Scientist: A tryptophan sits on a strand of our target, a BACON domain-containing protein from an unclassified Chitinophaga, and the binder is a nanobody that covers it.

The target sequence is: MCNLKRYSRIAASVGLIFSLATACKKDNMPVKPVPAAFTATMKHNGSFAASGGKDTVVITAGTDGWWVTIPTASTSWCAVTQAYGAGNFQLPVTIGANTTGAARQVIITLNPSYNLPKVAITLNQSN

The starting nanobody is: EVQLAESGGGLVEPGGSLRLSCAASGRISSIFVVGWGRQAPGKQRELVATIFNSGRTEYVDSVKGRFTISRDNAKNTVYLQMNSLKPEDTAVYYCNAYYFIGRFVMTESWGQGTQVTVSS

Structure prediction before any mutation:
């Protein structure tokens, strides 16, 4: 009296003699690598003439939220339209005119929730 | 500006506990989120735990269930309670804060760090 069919509803396919369906609920199987869930890139290239201008950060987020940080030294000439958000978003960036006489640079950071990698974006402005 | 000062680091045996403190000063009413990072010798700095102004917390997987981040708003201090410490928790621990400097502008500040050594 050997009843090996109690697994057939489980679609266990295979070679499994008995175990309950619980084996396929475990996450011990290898999973394919998941691409980065958070990305941020400039729509144009983050390069600006001395007169300044606008560009856009294209945010692709599979997370609940994100926030943007700008170094204090650059906040008088680099602006965004919101400091935090959630999900996919096109974030406007405005660079003011450069009257300093020298090329300048700012690195802005896109900070995702849930311990995903931060993204640093370099914006360059000629003199 | 927001200034951050860490304390509470030290030497502890495996399985032991430490409580780190991060005292904030300056523009503290503008703080959006405070967190703890750590940097082990020869490794990149990594996030450990975060507490948002809403009270929501986040942890990296390697410390979940062992570390607890909390806040005392009356003292402007954020704590990291570290239990069941392991040798791999040995690192310099840094407090950081993200805070508003304008309605749509945030920036970041870091403390100087406090050493935690877990060794038999």
């Amino acid at each position: 009296m050997c009843n090996l069919k109690r697994y057939s509803r489980i679609a266990a396919s295979v070679g499994l003699i008995f175990s309950l369906a619980t084996a396929c609920k475990k996450d011990n199987m290898p999973v394919k690598p998941v691409p980065a869930a958070f990305t941020a890139t400039m729509k144009h290239n983050g390069s600006f003439a001395a007169s300044g201008g606008k560009d856009t950060v294209v945010i692709t987020a599979g997370t609940d939220g994100w926030w943007v940080t700008i170094p204090t030294a650059s906040t008088s000439w680099c602006a965004v339209t919101q400091a935090y958000g959630a999900g996919n978003f096109q974030l406007p960036v405005t660079i003011g005119a450069n009257t300093t006489g020298a090329a300048r640079q700012v690195i802005i950071t896109l900070n995702p929730s849930y311990n995903l990698p931060k993204v640093a974006i370099t914006l360059n402005q000629s003199n | 500006e927001v200034q951050l000062a860490e304390s509470g680091g030290g030497l502890v045996e495996p399985g032991g506990s430490l409580r780190l403190s991060c005292a904030a000063s300056g523009r503290i009413s503008s703080i959006f989120v405070v967190g703890w990072g750590r940097q082990a010798p020869g490794k990149q700095r990594e996030l450990v735990a975060t507490i948002f102004n809403s009270g929501r917390t986040e942890y990296v997987d390697s410390v979940k269930g062992r570390f607890t981040i909390s806040r005392d708003n009356a003292k402007n201090t954020v704590y990291l309670q570290m239990n069941s410490l392991k040798p791999e928790d040995t690192a310099v621990y840094y407090c950081n804060a993200y805070y508003f400097i304008g309605r749509f502008v945030m920036t970041e500040s870091w403390g100087q760090g406090t050493q935690v050594t877990v060794s038999s």

Numbering runs sequentially along each chain and follows no antibody scheme. How does the nanobody meet that tryptophan?

Colleague: The structures are models, and every effect on binding is an estimate that no experiment has checked. The tryptophan is the target's W67, and the binder's F32, V33, F52, Y98 and M106 gather around it. CDR3 also extends toward the target's T72, T75 and T81 through Y84, while CDR2 and the framework meet Y114 and N115. Each mutant is compared with the reference, meaning the best design so far.

Scientist: Take V105T in the binder's CDR3, where the valine rests against the target's T75. What happens?

Colleague: It is predicted to improve binding, so this mutant becomes the reference. T105 keeps the contact with T75 and also reaches the target's I70. Threonine has valine's branched shape with a hydroxyl in place of a methyl, which may suit a partly polar neighbor like T75.

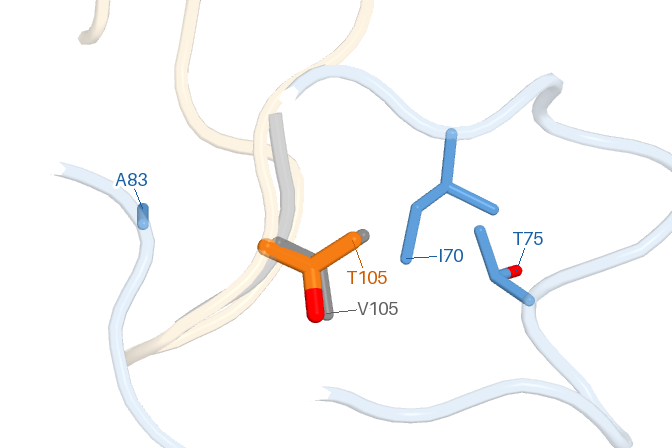
Binder substitution V105T beside the target's I70, T75 and A83, with the old side chain gray, the new one orange and target residues blue. Only one of the repeated predictions is pictured each time, with dashes for its possible hydrogen bonds; only those that persist from model to model count as bonds in the text.

Scientist: Next door, F104 lies against the target's T81 and Q82 and forms a backbone hydrogen bond with A83. What about F104Y?

Colleague: Predicted binding is essentially unchanged, and the reference keeps F104. Tyrosine makes the same contacts, backbone bond included. The added hydroxyl appears to be tolerated without finding a partner.

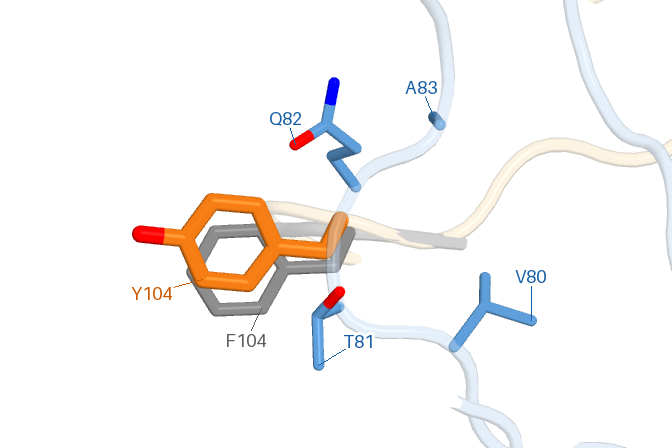
F104Y with the target's V80, T81, Q82 and A83.

Scientist: In CDR1, F32 touches the target's W67 and Y84. How does F32V fare?

Colleague: That substitution is predicted to impair binding and is dropped. Valine has no stable contact with the target, and the binder's M106 loses Y84 as well. The phenyl ring probably spans the two target aromatics and helps keep the neighboring packing in place.

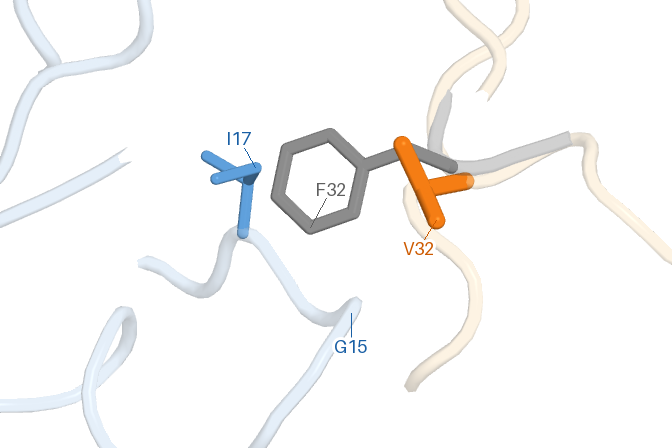
F32V with the target's G15 and I17, the old binder superimposed on the new pose.

Scientist: Consider R56Y+M106Y. R56 in CDR2 only grazes the target's S113 and Y114. M106 in CDR3 packs against W67, A83 and Y84, and its backbone bonds to that of I70.

Colleague: Together they are predicted to impair binding severely, so neither is kept. The mutant has no reliable modeled placement on the target. Crowding at the closely packed position 106 is plausible, but this pair cannot tell us which substitution is responsible.

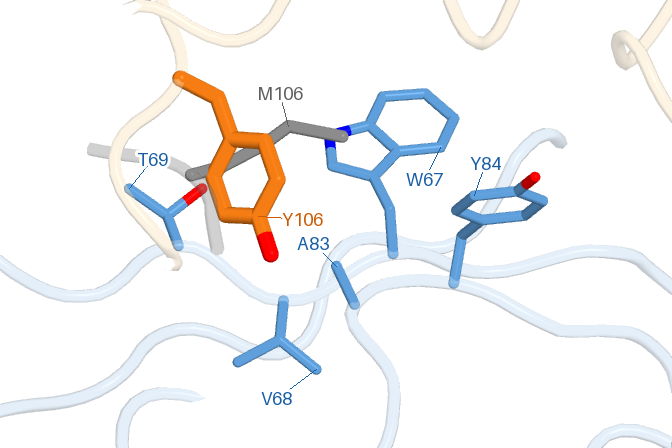
M106Y with the target's W67, V68, T69, A83 and Y84.

Scientist: And I28T+Y59R? I28 in CDR1 has no lasting contact, and Y59 in CDR2 just brushes the target's N115.

Colleague: The pair is predicted to improve binding, and both substitutions join V105T in the reference. Neither new residue holds a contact with the target, so the contacts don't explain the gain, and neither can be credited alone.

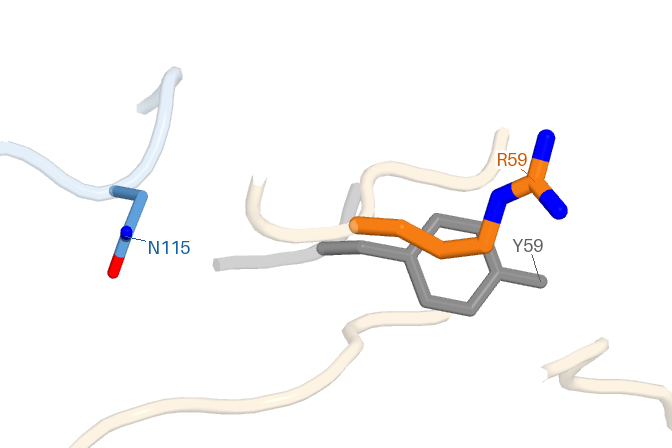
Y59R with the target's N115.

Scientist: E58 in CDR2 lies against the target's Y114 and hydrogen bonds to its backbone. What does E58Y do?

Colleague: It is predicted to impair binding sharply, and E58 stays. The tyrosine only skims the target's I10 and S113, and both the bond and the packing with Y114 are gone. A carboxylate is a good acceptor for a backbone NH, and a bulky ring probably cannot take up the same position against this loop.

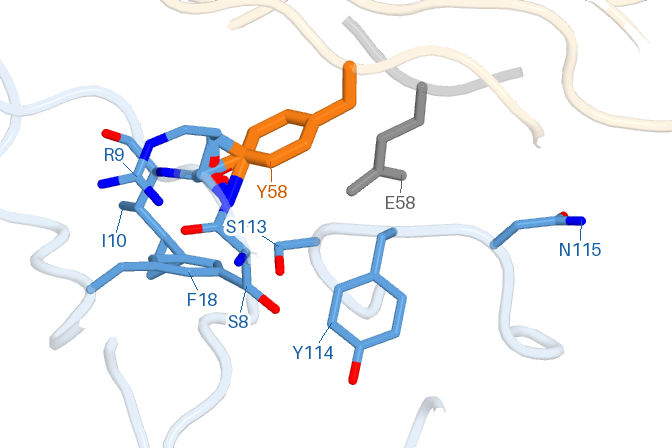
E58Y with the target's S8, R9, I10, F18, S113, Y114 and N115.

Scientist: Back in CDR3, T107 hydrogen bonds to the backbone of the target's I70 and leans on T72. How about T107S?

Colleague: Removing that methyl group is predicted to impair binding, so the threonine remains. Serine makes only glancing contact with T69 and T72, the bond to I70 disappears, and the binder's I101 loses the target's T75. The methyl likely both supplies packing and holds the hydroxyl in a useful orientation.

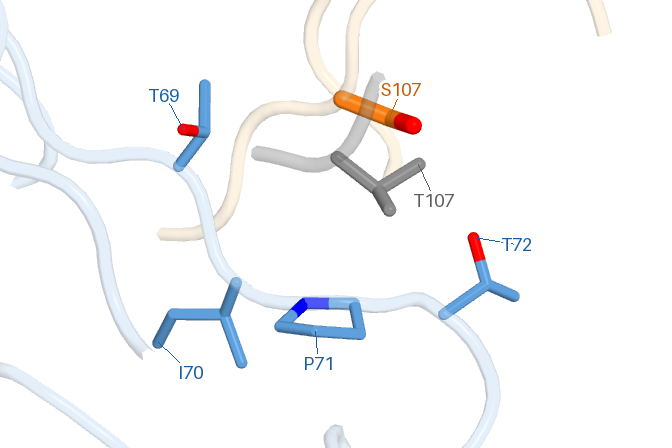
T107S with the target's T69, I70, P71 and T72.

Scientist: Y98, also in CDR3, sits against the target's W67, T69 and N111 and hydrogen bonds to K118. What comes of Y98F?

Colleague: This mutant is predicted to impair binding greatly and is set aside. No dependable pose emerges. Phenylalanine keeps the bulk but cannot hydrogen bond, so it may leave a large nonpolar ring among polar target groups with nothing to offset the cost.

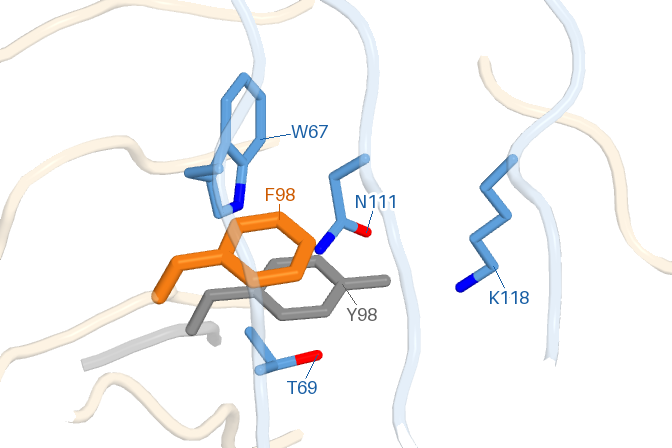
Y98F with the target's W67, T69, N111 and K118.

Scientist: G55 in CDR2 makes no regular contact with the target. What is the effect of G55W?

Colleague: The tryptophan is predicted to impair binding, and glycine stays. W55 finds no stable contact either, yet the nanobody shifts on the target. Direct contacts offer no explanation. Glycine allows backbone angles that other residues resist, so the shape of the loop may be affected.

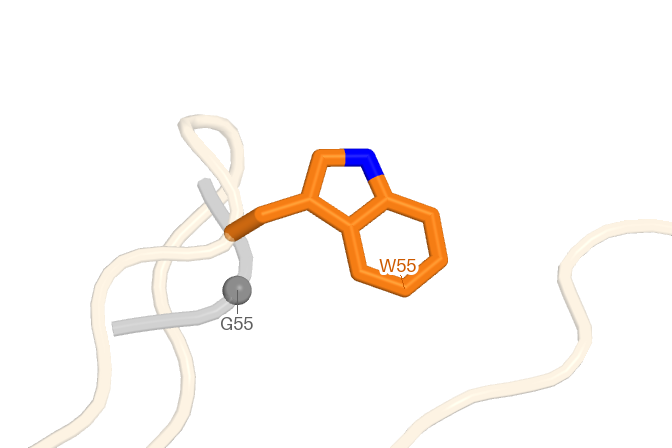
G55W, with no target residue near enough to be drawn.

Scientist: I101 in CDR3 packs against the target's T72 and T75. Does I101L matter?

Colleague: It is predicted to leave binding about the same, so the reference retains I101. Leucine keeps T72 but lets go of T75, while the binder's M106 trades the target's Y84 for T69. This spot seems to accept either aliphatic shape with some local repacking.

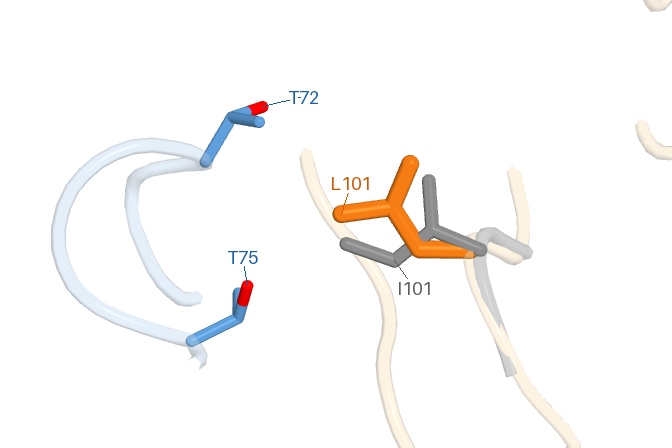
I101L with the target's T72 and T75, the old binder superimposed on the new pose.

Scientist: E108 in CDR3 forms a salt bridge with the target's K118. What about E108Q?

Colleague: The amide is predicted to impair binding heavily and is not adopted. The model no longer settles on a trustworthy complex. Glutamine is nearly the size of glutamate but neutral, which suggests that the negative charge facing K118 is what counts.

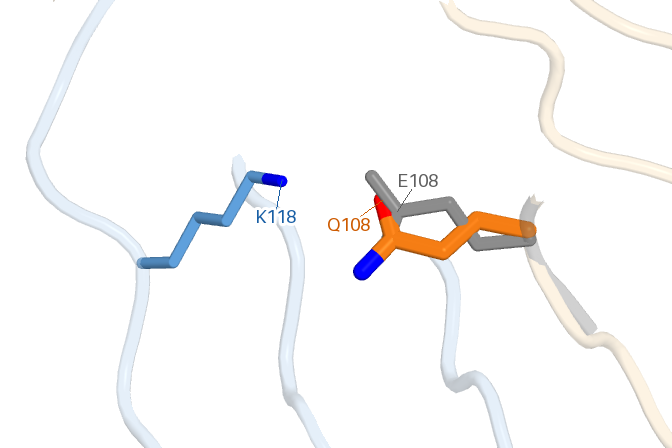
E108Q with the target's K118, the mutant superimposed on the earlier design's pose.

Scientist: F100, in the same loop, covers the target's A83 and Y84. How does F100L come out?

Colleague: Leucine there is predicted to impair binding, so F100 is retained. L100 loses Y84 and scarcely reaches A83, although the binder's M106 picks up the target's T69. A broad, flat ring probably covers this patch better than a shorter, branched chain.

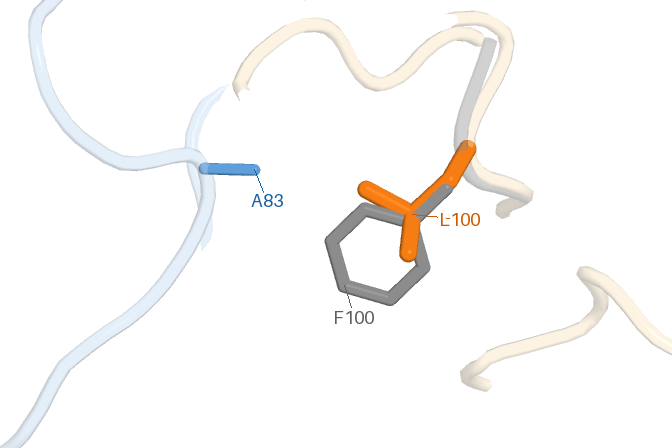
F100L with the target's A83, the old binder superimposed on the new pose.

Scientist: What about M106Y by itself? The methionine still touches the target's W67, A83 and Y84, with its backbone bonded to I70.

Colleague: On its own it is predicted to impair binding drastically, and it is dropped. Again there is no credible pose. It could therefore account for the result of R56Y+M106Y, though the effect of R56Y remains unknown. Flexible methionine can likely bend between these target residues where a rigid ring cannot fit.

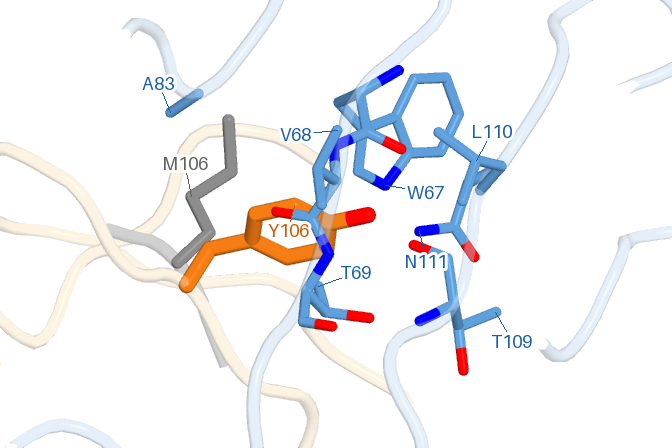
M106Y with the target's W67, V68, T69, A83, T109, L110 and N111, the mutant superimposed on the earlier design's pose.

Scientist: Take Y98S, replacing the tyrosine that contacts the target's W67, T69 and N111 and bonds to K118. What follows?

Colleague: It is predicted to improve binding substantially, and it goes into the reference. S98 both touches W67 and hydrogen bonds to it, and the pose shifts. The binder's framework residue L47 now meets the target's K118 and E108 gains T69, while F100 gives up A83. Set beside Y98F, this suggests that the position wants a hydrogen-bonding group, and that shedding the ring lets the nanobody seat itself more favorably.

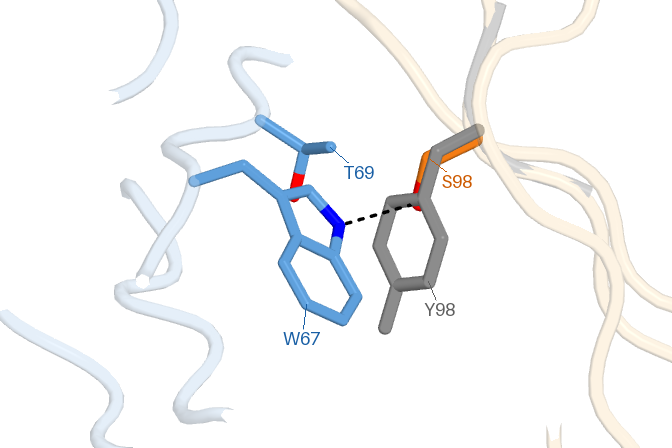
Y98S with the target's W67 and T69, the old binder superimposed on the new pose.

Scientist: E108 now rests on the target's T69 as well as pairing with K118. What does E108R give?

Colleague: Reversing the charge is predicted to impair binding severely, so E108 stays. The nanobody cannot be placed with any certainty. Arginine would remove the salt bridge and set a positive charge beside the lysine. Along with E108Q, this points to a need for an acidic residue.

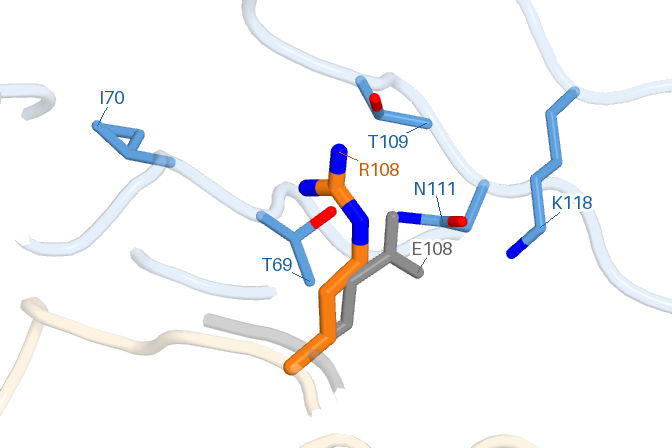
E108R with the target's T69, I70, T109, N111 and K118, the mutant superimposed on the earlier design's pose.

Scientist: And F32L, with the phenylalanine still lying against the target's W67 and Y84?

Colleague: This one is predicted to impair binding and is not kept. Leucine holds on to W67 but misses Y84, and the pose moves. The binder's L47 loses the target's K118, E58 loses S113, and M106 loses Y84. As with valine, a smaller aliphatic side chain seems unable to bridge the two aromatics.

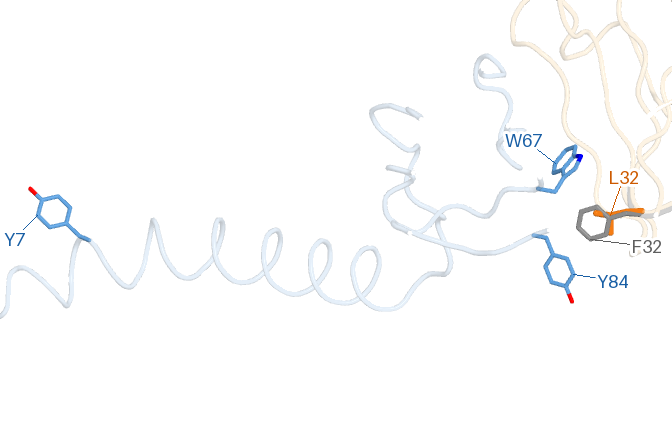
F32L with the target's Y7, W67 and Y84.

Scientist: Which design comes out best overall?

Colleague: The one carrying I28T+Y59R+Y98S+V105T. It is predicted to improve binding greatly over the starting nanobody, and its modeled interface is a confident one.

Its sequence is: EVQLAESGGGLVEPGGSLRLSCAASGRTSSIFVVGWGRQAPGKQRELVATIFNSGRTERVDSVKGRFTISRDNAKNTVYLQMNSLKPEDTAVYYCNASYFIGRFTMTESWGQGTQVTVSS

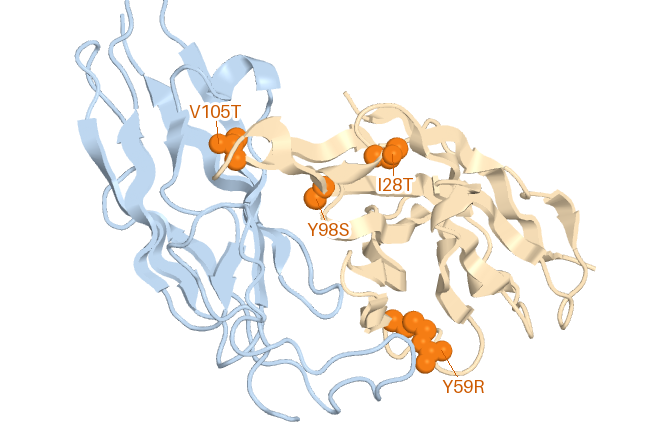
The whole final complex, with the target pale blue, the binder pale orange and the side chains that differ from the start as orange spheres.

Scientist: So what does this target want from a binder?

Colleague: The predictions favor close packing around the target's W67 and Y84, with aromatic rings at binder positions 32 and 100, a flexible methionine at 106, and a small hydrogen-bonding serine at 98. V33 and F52 also line W67, though neither is varied here. On the polar side, they favor glutamate at 108 to pair with the target's K118, and glutamate at 58 to bond to the backbone of Y114. Near the target's I70, T72 and T75, threonines suit binder positions 105 and 107. There is some latitude at 101, which takes isoleucine or leucine, and at 104, which takes phenylalanine or tyrosine.

They argue against smaller aliphatic residues at 32 or 100, tyrosine at 58 or 106, tryptophan in place of G55, and trimming T107 to serine. A ring with no hydroxyl at 98 is strongly disfavored, as is a neutral or positive residue at 108, facing the target's lysine.